# Mutating a minibinder against a HEAT repeat domain-containing protein

The site on this HEAT repeat domain-containing protein poses a mixed chemical problem. Small nonpolar patches lie among acidic side chains, a histidine and loops with exposed backbone. A binder has to cover the greasy parts while compensating the polar groups for any water it displaces.

Target sequence: MNLVKLEIERHRWDGMQCGCDRSAAHVATDLLRLAQGGGEHGFDVVETLDGHAYIPSVLFEPSVPAVSVVLAALADDISPDAREGFLEALLHLVAGEGQSIKAEAEGRDLISECIDAAKSGIWLLYSEMFSGRSVGAAGYAYEVLTLVDEDEDRVRRAQAAAAHFLPEDLRPE

Starting minibinder, 63 residues: MSRKAKIARLILKWFRKVKGPEIDELKEGLEDIEEELEDDDEEDREEFRKQAKRVLKAWEELQ

A model of the two together, with the target as the first chain:
Amino acid sequence: MNLVKLEIERHRWDGMQCGCDRSAAHVATDLLRLAQGGGEHGFDVVETLDGHAYIPSVLFEPSVPAVSVVLAALADDISPDAREGFLEALLHLVAGEGQSIKAEAEGRDLISECIDAAKSGIWLLYSEMFSGRSVGAAGYAYEVLTLVDEDEDRVRRAQAAAAHFLPEDLRPE
Amino acid sequence: MSRKAKIARLILKWFRKVKGPEIDELKEGLEDIEEELEDDDEEDREEFRKQAKRVLKAWEELQ
């Protein structure tokens, strides 16, 4: 998990407000643990980050560095279960439509910041989409691309080319 | 997948269909999802009520 640790250390997590109103330092710890395969009580990246980096549709301050850490994890050697979980969590991070009151009051736009951060990993997402490793993971990668890749024609062409890797409901009509 | 993640996905799917909802539209949408869960086990319905309350509170505070 060297890439994940490297990216975690680039951010001042303790200066950010978690969705639980504490410092976001624990979000960094949780992301590293999830990348290493989680604990003995099972593994669910989405559940672990819920209430902290986001709730459905609403982003909190640690969501922005969380995108970058997820991209680092996808570029690292993580388990298939962790990879799928990180991709599903990435969808939550880029699908936000609202943000915390603190971010709003400070004039932040966490939503645009998360989308912009995810754009730097477009080819990681396309690689997952075409990898044949997991239908669920490919589906999440595709859905994230529909939200973050400005080249809509590229996304459409990729969907058609990778159709057999995608869940049936995400294939071209 | 955990119950919490399952319910979060249902709510997120709704937001992906209804972009930028007004508060009244959100309330109606959450009620519609709750009605669709009437035949599900009580634990799913209770988890939905918890998450829906958090989502609605967050959006009301942004108004």

All structures and binding outcomes here were predicted by computation, and none was measured. Each variant was made from the working design, meaning the best one up to that point. The starting binder met the target mainly through helices 1 and 3.

## Variant 1: K to R at position 4, L to Y at 12, R to E at 54

Computed binding fell sharply with these mutations, and no reliable complex emerged. Binder K4 and R54 had both formed salt bridges to target D50, while L12 lay against target H92 and A95. A glutamate facing D50 could be repelled, and tyrosine might crowd its neighbours, but the effects could not be separated.

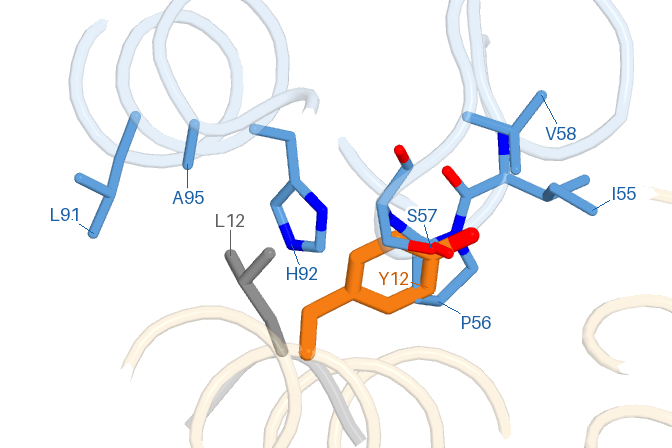
L to Y at position 12, overlaid on the earlier pose, with the old side chain gray, the new one orange and target residues, including H92 and A95, blue. Here and below, any dashes link polar atoms that lie close in one sampled model; some don't hold up in repeat predictions, and the text doesn't count them.

## Variant 2: E to L at position 61

This single mutation in helix 3 sent computed binding far down. Binder E61 had rested against target I101, seemingly a good partner for leucine, yet the variant could not be placed with confidence. The contacts did not explain the loss.

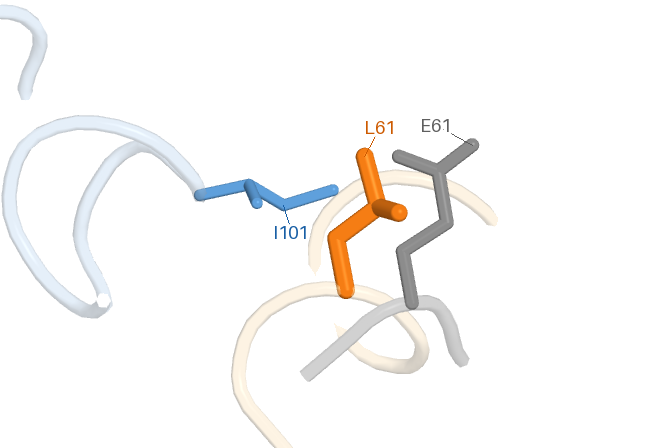
E to L at position 61, overlaid on the earlier pose beside target I101.

## Variant 3: M to Y at position 1, V to I at 55, L to R at 62

Computed binding went down. Isoleucine preserved the packing against target P56, and position 1 stayed peripheral. Binder L62 had leaned on target E104, whereas arginine only grazed the target's E97 to Q99 loop. Binder S2 also lost its hydrogen bond to target D44, and A5 its contact with target V46, suggesting that both ends of the interface had loosened.

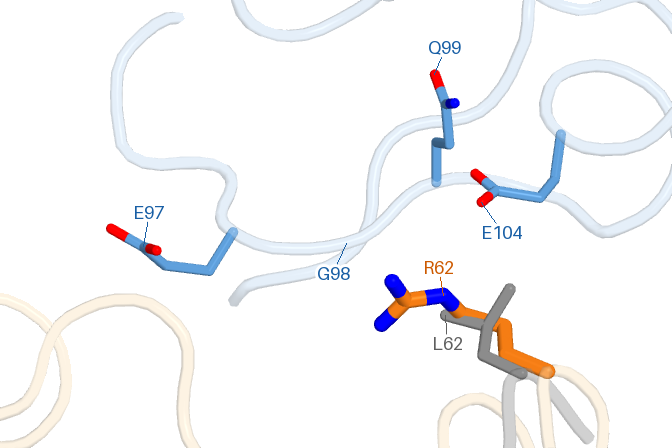
L to R at position 62, with target E97, G98, Q99 and E104.

## Variant 4: S to N at position 2, I to A at 11, F to E at 15

The result was a large drop in computed binding, with no dependable pose. Binder S2 had hydrogen-bonded to target D44 and E47, while I11 and F15 covered target P56 and S57. Shrinking one hydrophobic side chain and charging the other may have uncovered that loop.

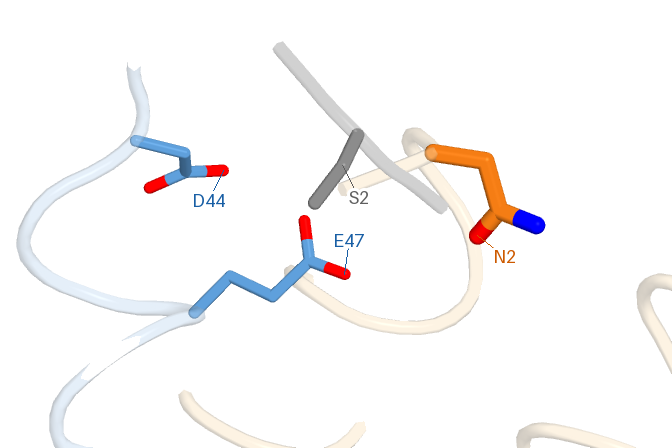
S to N at position 2, superimposed on the earlier pose near target D44 and E47.

## Variant 5: R to Q at position 54

Glutamine here lowered computed binding steeply and left the docking uncertain. From helix 3, the arginine had paired with target D50 and lain against target I55. Glutamine is shorter and neutral, so the position probably needed arginine's charge, its reach or both.

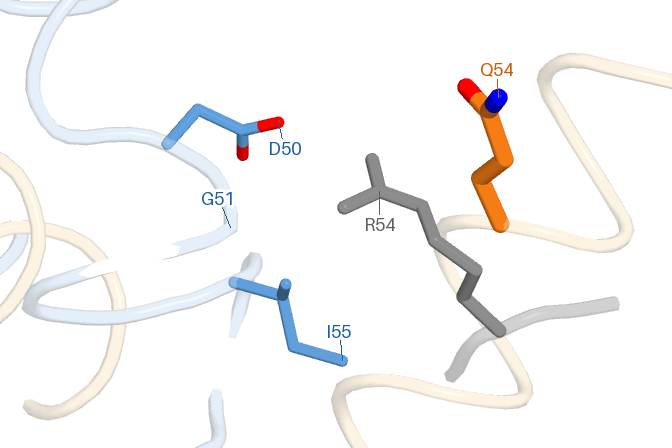
R to Q at position 54, set on the earlier pose with target D50, G51 and I55.

## Variant 6: A to R at position 5, A to P at 8, I to V at 11

Computed binding went far down, and no convincing complex formed. Binder A5 had sat against target V46, A8 had skimmed target P56 and H92, and I11 had covered that same proline. A proline inside helix 1 would be expected to disrupt its backbone hydrogen bonds, although the bulky arginine or shorter valine could also have contributed.

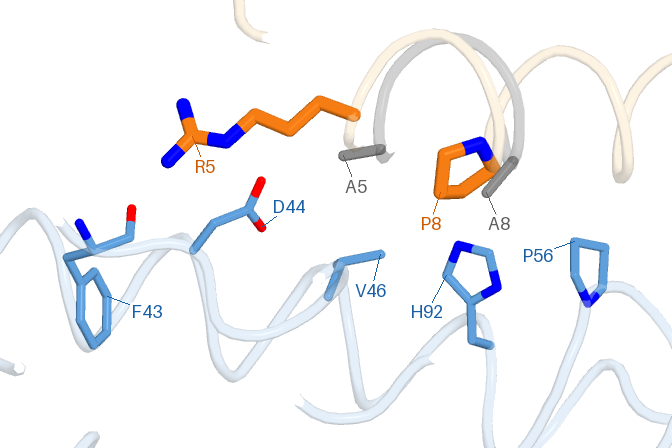
A to R at position 5 and A to P at position 8, overlaid on the earlier pose near target V46, P56 and H92.

## Variant 7: A to M at position 5, I to L at 11, R to Y at 54

Together these brought a steep fall in computed binding, without a trustworthy pose. Tyrosine could not replace the salt bridge to target D50, which fitted the result with glutamine. Altered side-chain shapes beside target V46 and P56 may have added to the cost.

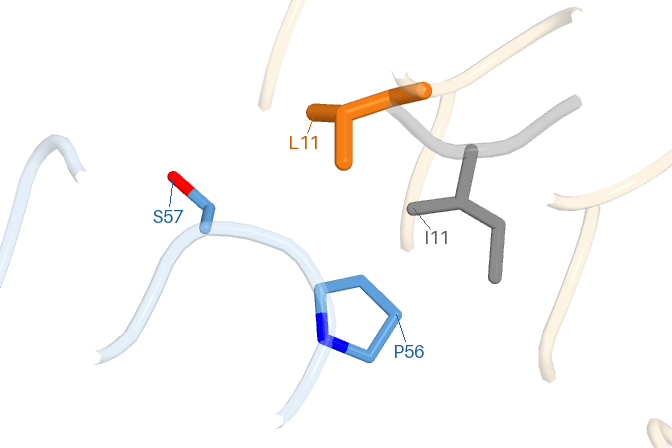
I to L at position 11, beside target P56 and S57.

## Variant 8: K to L at position 4, I to W at 11, L to A at 12

Computed binding dropped heavily, and the binder's placement was unresolved. The mutations removed a positive partner for target D50, put a large ring where isoleucine had met target P56, and shortened the side chain facing target H92 and A95. Any of these could have been responsible.

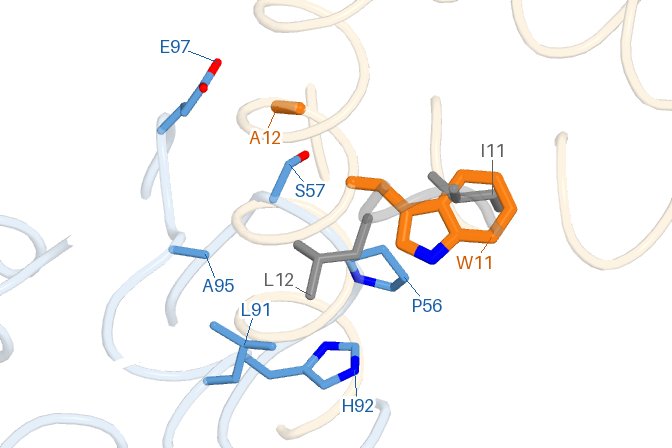
L to A at position 12 and I to W at position 11, set on the earlier pose near target P56, S57, H92 and A95.

## Variant 9: I to T at position 11

Threonine alone took computed binding far down, leaving no reliable pose. It branches like isoleucine but is smaller and carries a hydroxyl. The ring of target P56, against which binder I11 had rested, probably favored the fuller nonpolar surface.

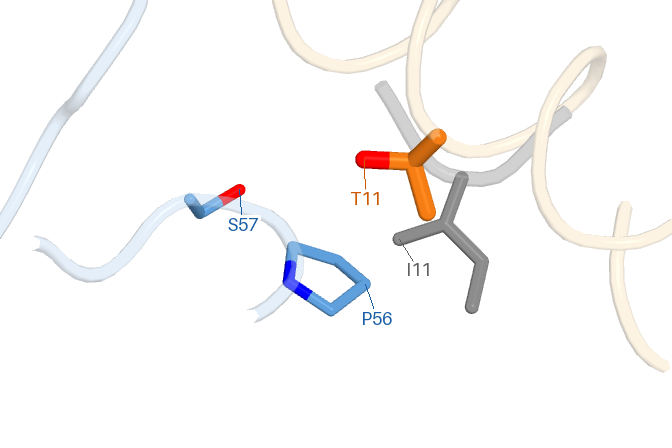
I to T at position 11, with target P56 and S57.

## Variant 10: M to L at position 1, L to D at 12, W to Y at 59

A large loss of computed binding followed, with no well-defined complex. Binder M1 had hardly engaged the target, but L12 had covered target H92 and A95. Binder W59 had hydrogen-bonded to target S57 and contacted target V58, E97 and G98. Aspartate, short and a poor helix former, was a plausible cause but was not tested alone.

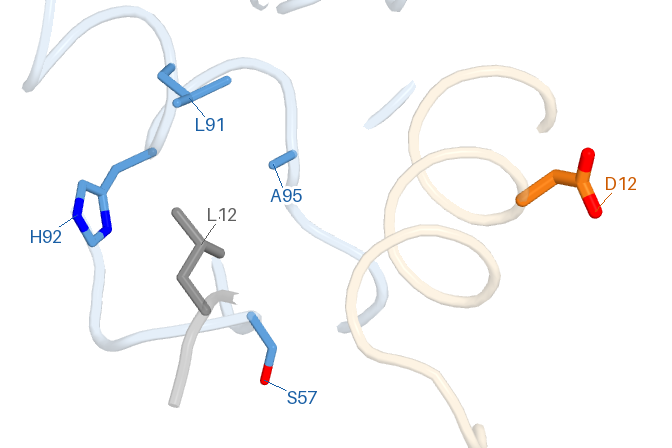
L to D at position 12, overlaid on the earlier pose among target S57, L91, H92 and A95.

## Variant 11: M to N at position 1, V to W at 55, L to Y at 62

Computed binding declined sharply, and the prediction settled on no credible arrangement. Binder V55 had fitted against target P56, and L62 against target E104. Larger aromatic side chains might have pushed helix 3 away, though there were no new contacts to confirm it.

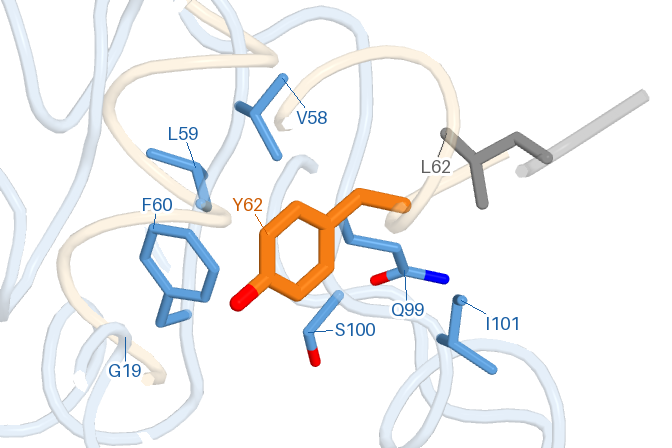
L to Y at position 62, superimposed on the earlier pose near target V58, Q99, S100 and I101.

## Variant 12: R to Y at position 16, R to H at 54, E to K at 61

With this set, computed binding went far down and the pose became unreliable. The two arginines had formed salt bridges to target E143 and D50, which tyrosine and a mostly neutral histidine were unlikely to maintain. The charge beside target I101 was also reversed. Positions 54 and 61 had each already proved sensitive alone.

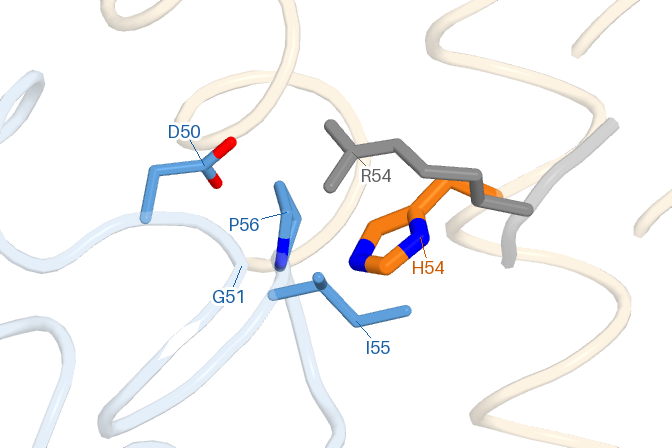
R to H at position 54, set on the earlier pose near target D50, I55 and P56.

## Variant 13: A to H at position 58

Computed binding went up with histidine, and this variant became the working design. Like alanine, the new residue lay against target V58, and its ring presumably offered that valine more surface. Nearby, binder L62 took over the contact with target I101 from binder E61.

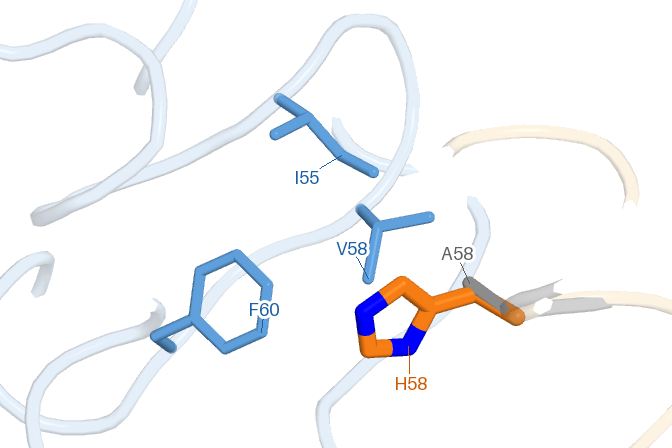
A to H at position 58, with target I55, V58 and F60.

## Variant 14: A to S at position 5, L to E at 12, L to K at 62

Computed binding rose, so all three mutations joined H58 in the working design. Where binder A5 had touched target V46, serine hydrogen-bonded to target E88 and H92. Binder E12 kept leucine's packing against target H92 and A95, exchanged target L91 for P56, and added a hydrogen bond to H92. Glutamate can do both jobs because its methylenes pack while its carboxylate accepts a hydrogen bond.

The binder's N terminus also changed partners: S2 moved from target D44 and E47 to E88, and M1 settled on target Y140. Binder K62 made no lasting contact, and R16 lost its salt bridge to target E143. The new polar network probably outweighed those losses, though this variant isolated no single mutation.

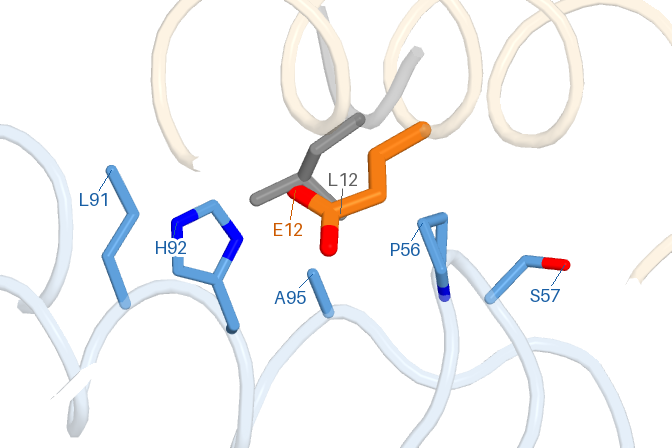
L to E at position 12, among target P56, S57, L91, H92 and A95.

## Variant 15: S to A at position 5, E to L at 12, F to V at 15

Computed binding fell a long way. Binder A5 returned to target V46, L12 still packed around target H92, and V15 kept phenylalanine's partners, target S57 and E97. However, the hydrogen bonds to target E88 and H92 vanished, as did binder M1's contact with target Y140. New interactions, including a salt bridge from binder K4 to target E47, apparently did not compensate. The smaller valine may also have mattered.

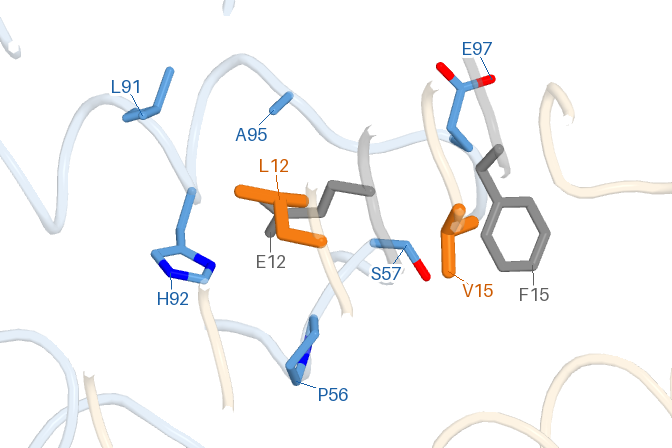
E to L at position 12 and F to V at position 15, near target P56, S57, H92 and E97.

## Variant 16: K to R at position 4, D to S at 40, W to Y at 59

This combination raised computed binding and was carried forward. Binder R4 retained the salt bridge to target D50 and the contact with target E47, and also reached target V46. Position 40, in a binder loop, had no steady target contact before or after. Y59 only brushed target V58 and G98, whereas tryptophan had packed against G98.

Elsewhere, binder R9 gave up a salt bridge to target E143 and lay against target H92, E12 reached target S57, and K62 met target I101. The binder's own E47 no longer sat close to target D50. Broader packing and less repulsion could explain the gain, but it belonged to the set. R4 and Y59 had each appeared in a losing variant, a reminder that a failed combination does not condemn every member.

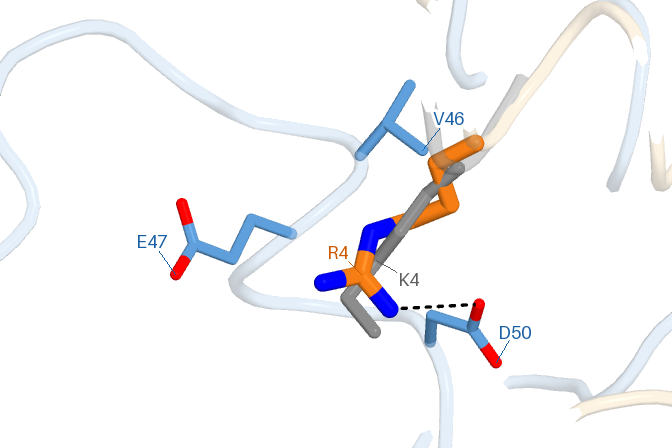
K to R at position 4, with target V46, E47 and D50.

## Variant 17: E to L at position 12

Restoring leucine alone drove computed binding far down. It still contacted target P56, S57 and H92, but could not hydrogen-bond to the histidine and no longer packed against target A95. Binder S2 lost its bonds to target E88 and M1 left target Y140, although R9 regained its salt bridge to target E143. This isolated the value of E12, which probably helped seat the whole N-terminal end of the binder.

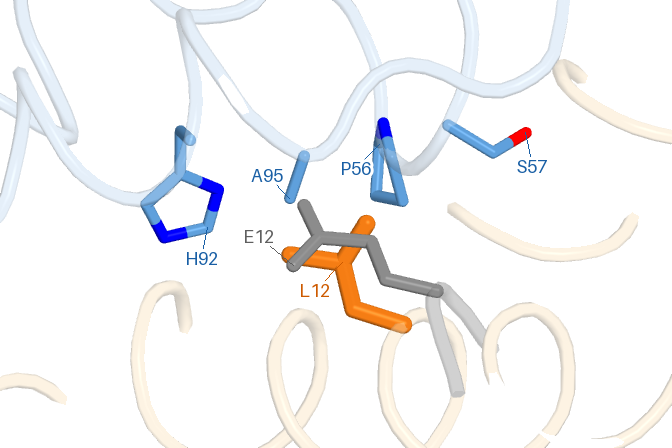
E to L at position 12, with target P56, S57, H92 and A95.

## The resulting design

Variant 16 was the best overall, with computed binding far above the start and a confidently predicted interface. It carried the new residues R4, S5, E12, S40, H58, Y59 and K62.

Final sequence: MSRRSKIARLIEKWFRKVKGPEIDELKEGLEDIEEELEDSDEEDREEFRKQAKRVLKHYEEKQ

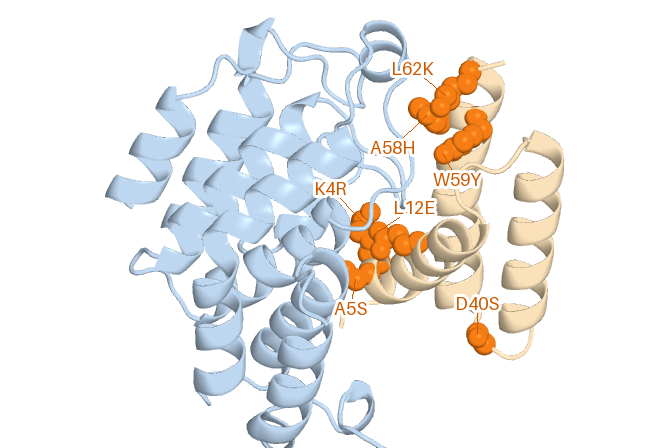
The whole final complex, with the target pale blue, the binder pale orange and side chains that differ from the start as orange spheres.

## What this target wants from a binder

The predictions favored polar partners for target H92 and E88. The clearest case was glutamate at binder position 12, which both packed and hydrogen-bonded. Serines at positions 2 and 5 completed that network, though neither was tested alone.

At target D50, they favored long, positive side chains at binder positions 4 and 54. Around target P56 and S57, they favored nonpolar cover from binder A8, I11, F15 and V55, with the most direct evidence for I11. Histidine was preferred to alanine at position 58, and in the final model it lay against target V58 and S100 and hydrogen-bonded to the backbone of target Q99.

The predictions argued against neutralizing binder R54, making I11 smaller and polar, or putting leucine in place of E12 or E61. Proline within helix 1, aspartate at position 12 and tryptophan at 11 or 55 also looked risky, although each was seen only alongside other mutations.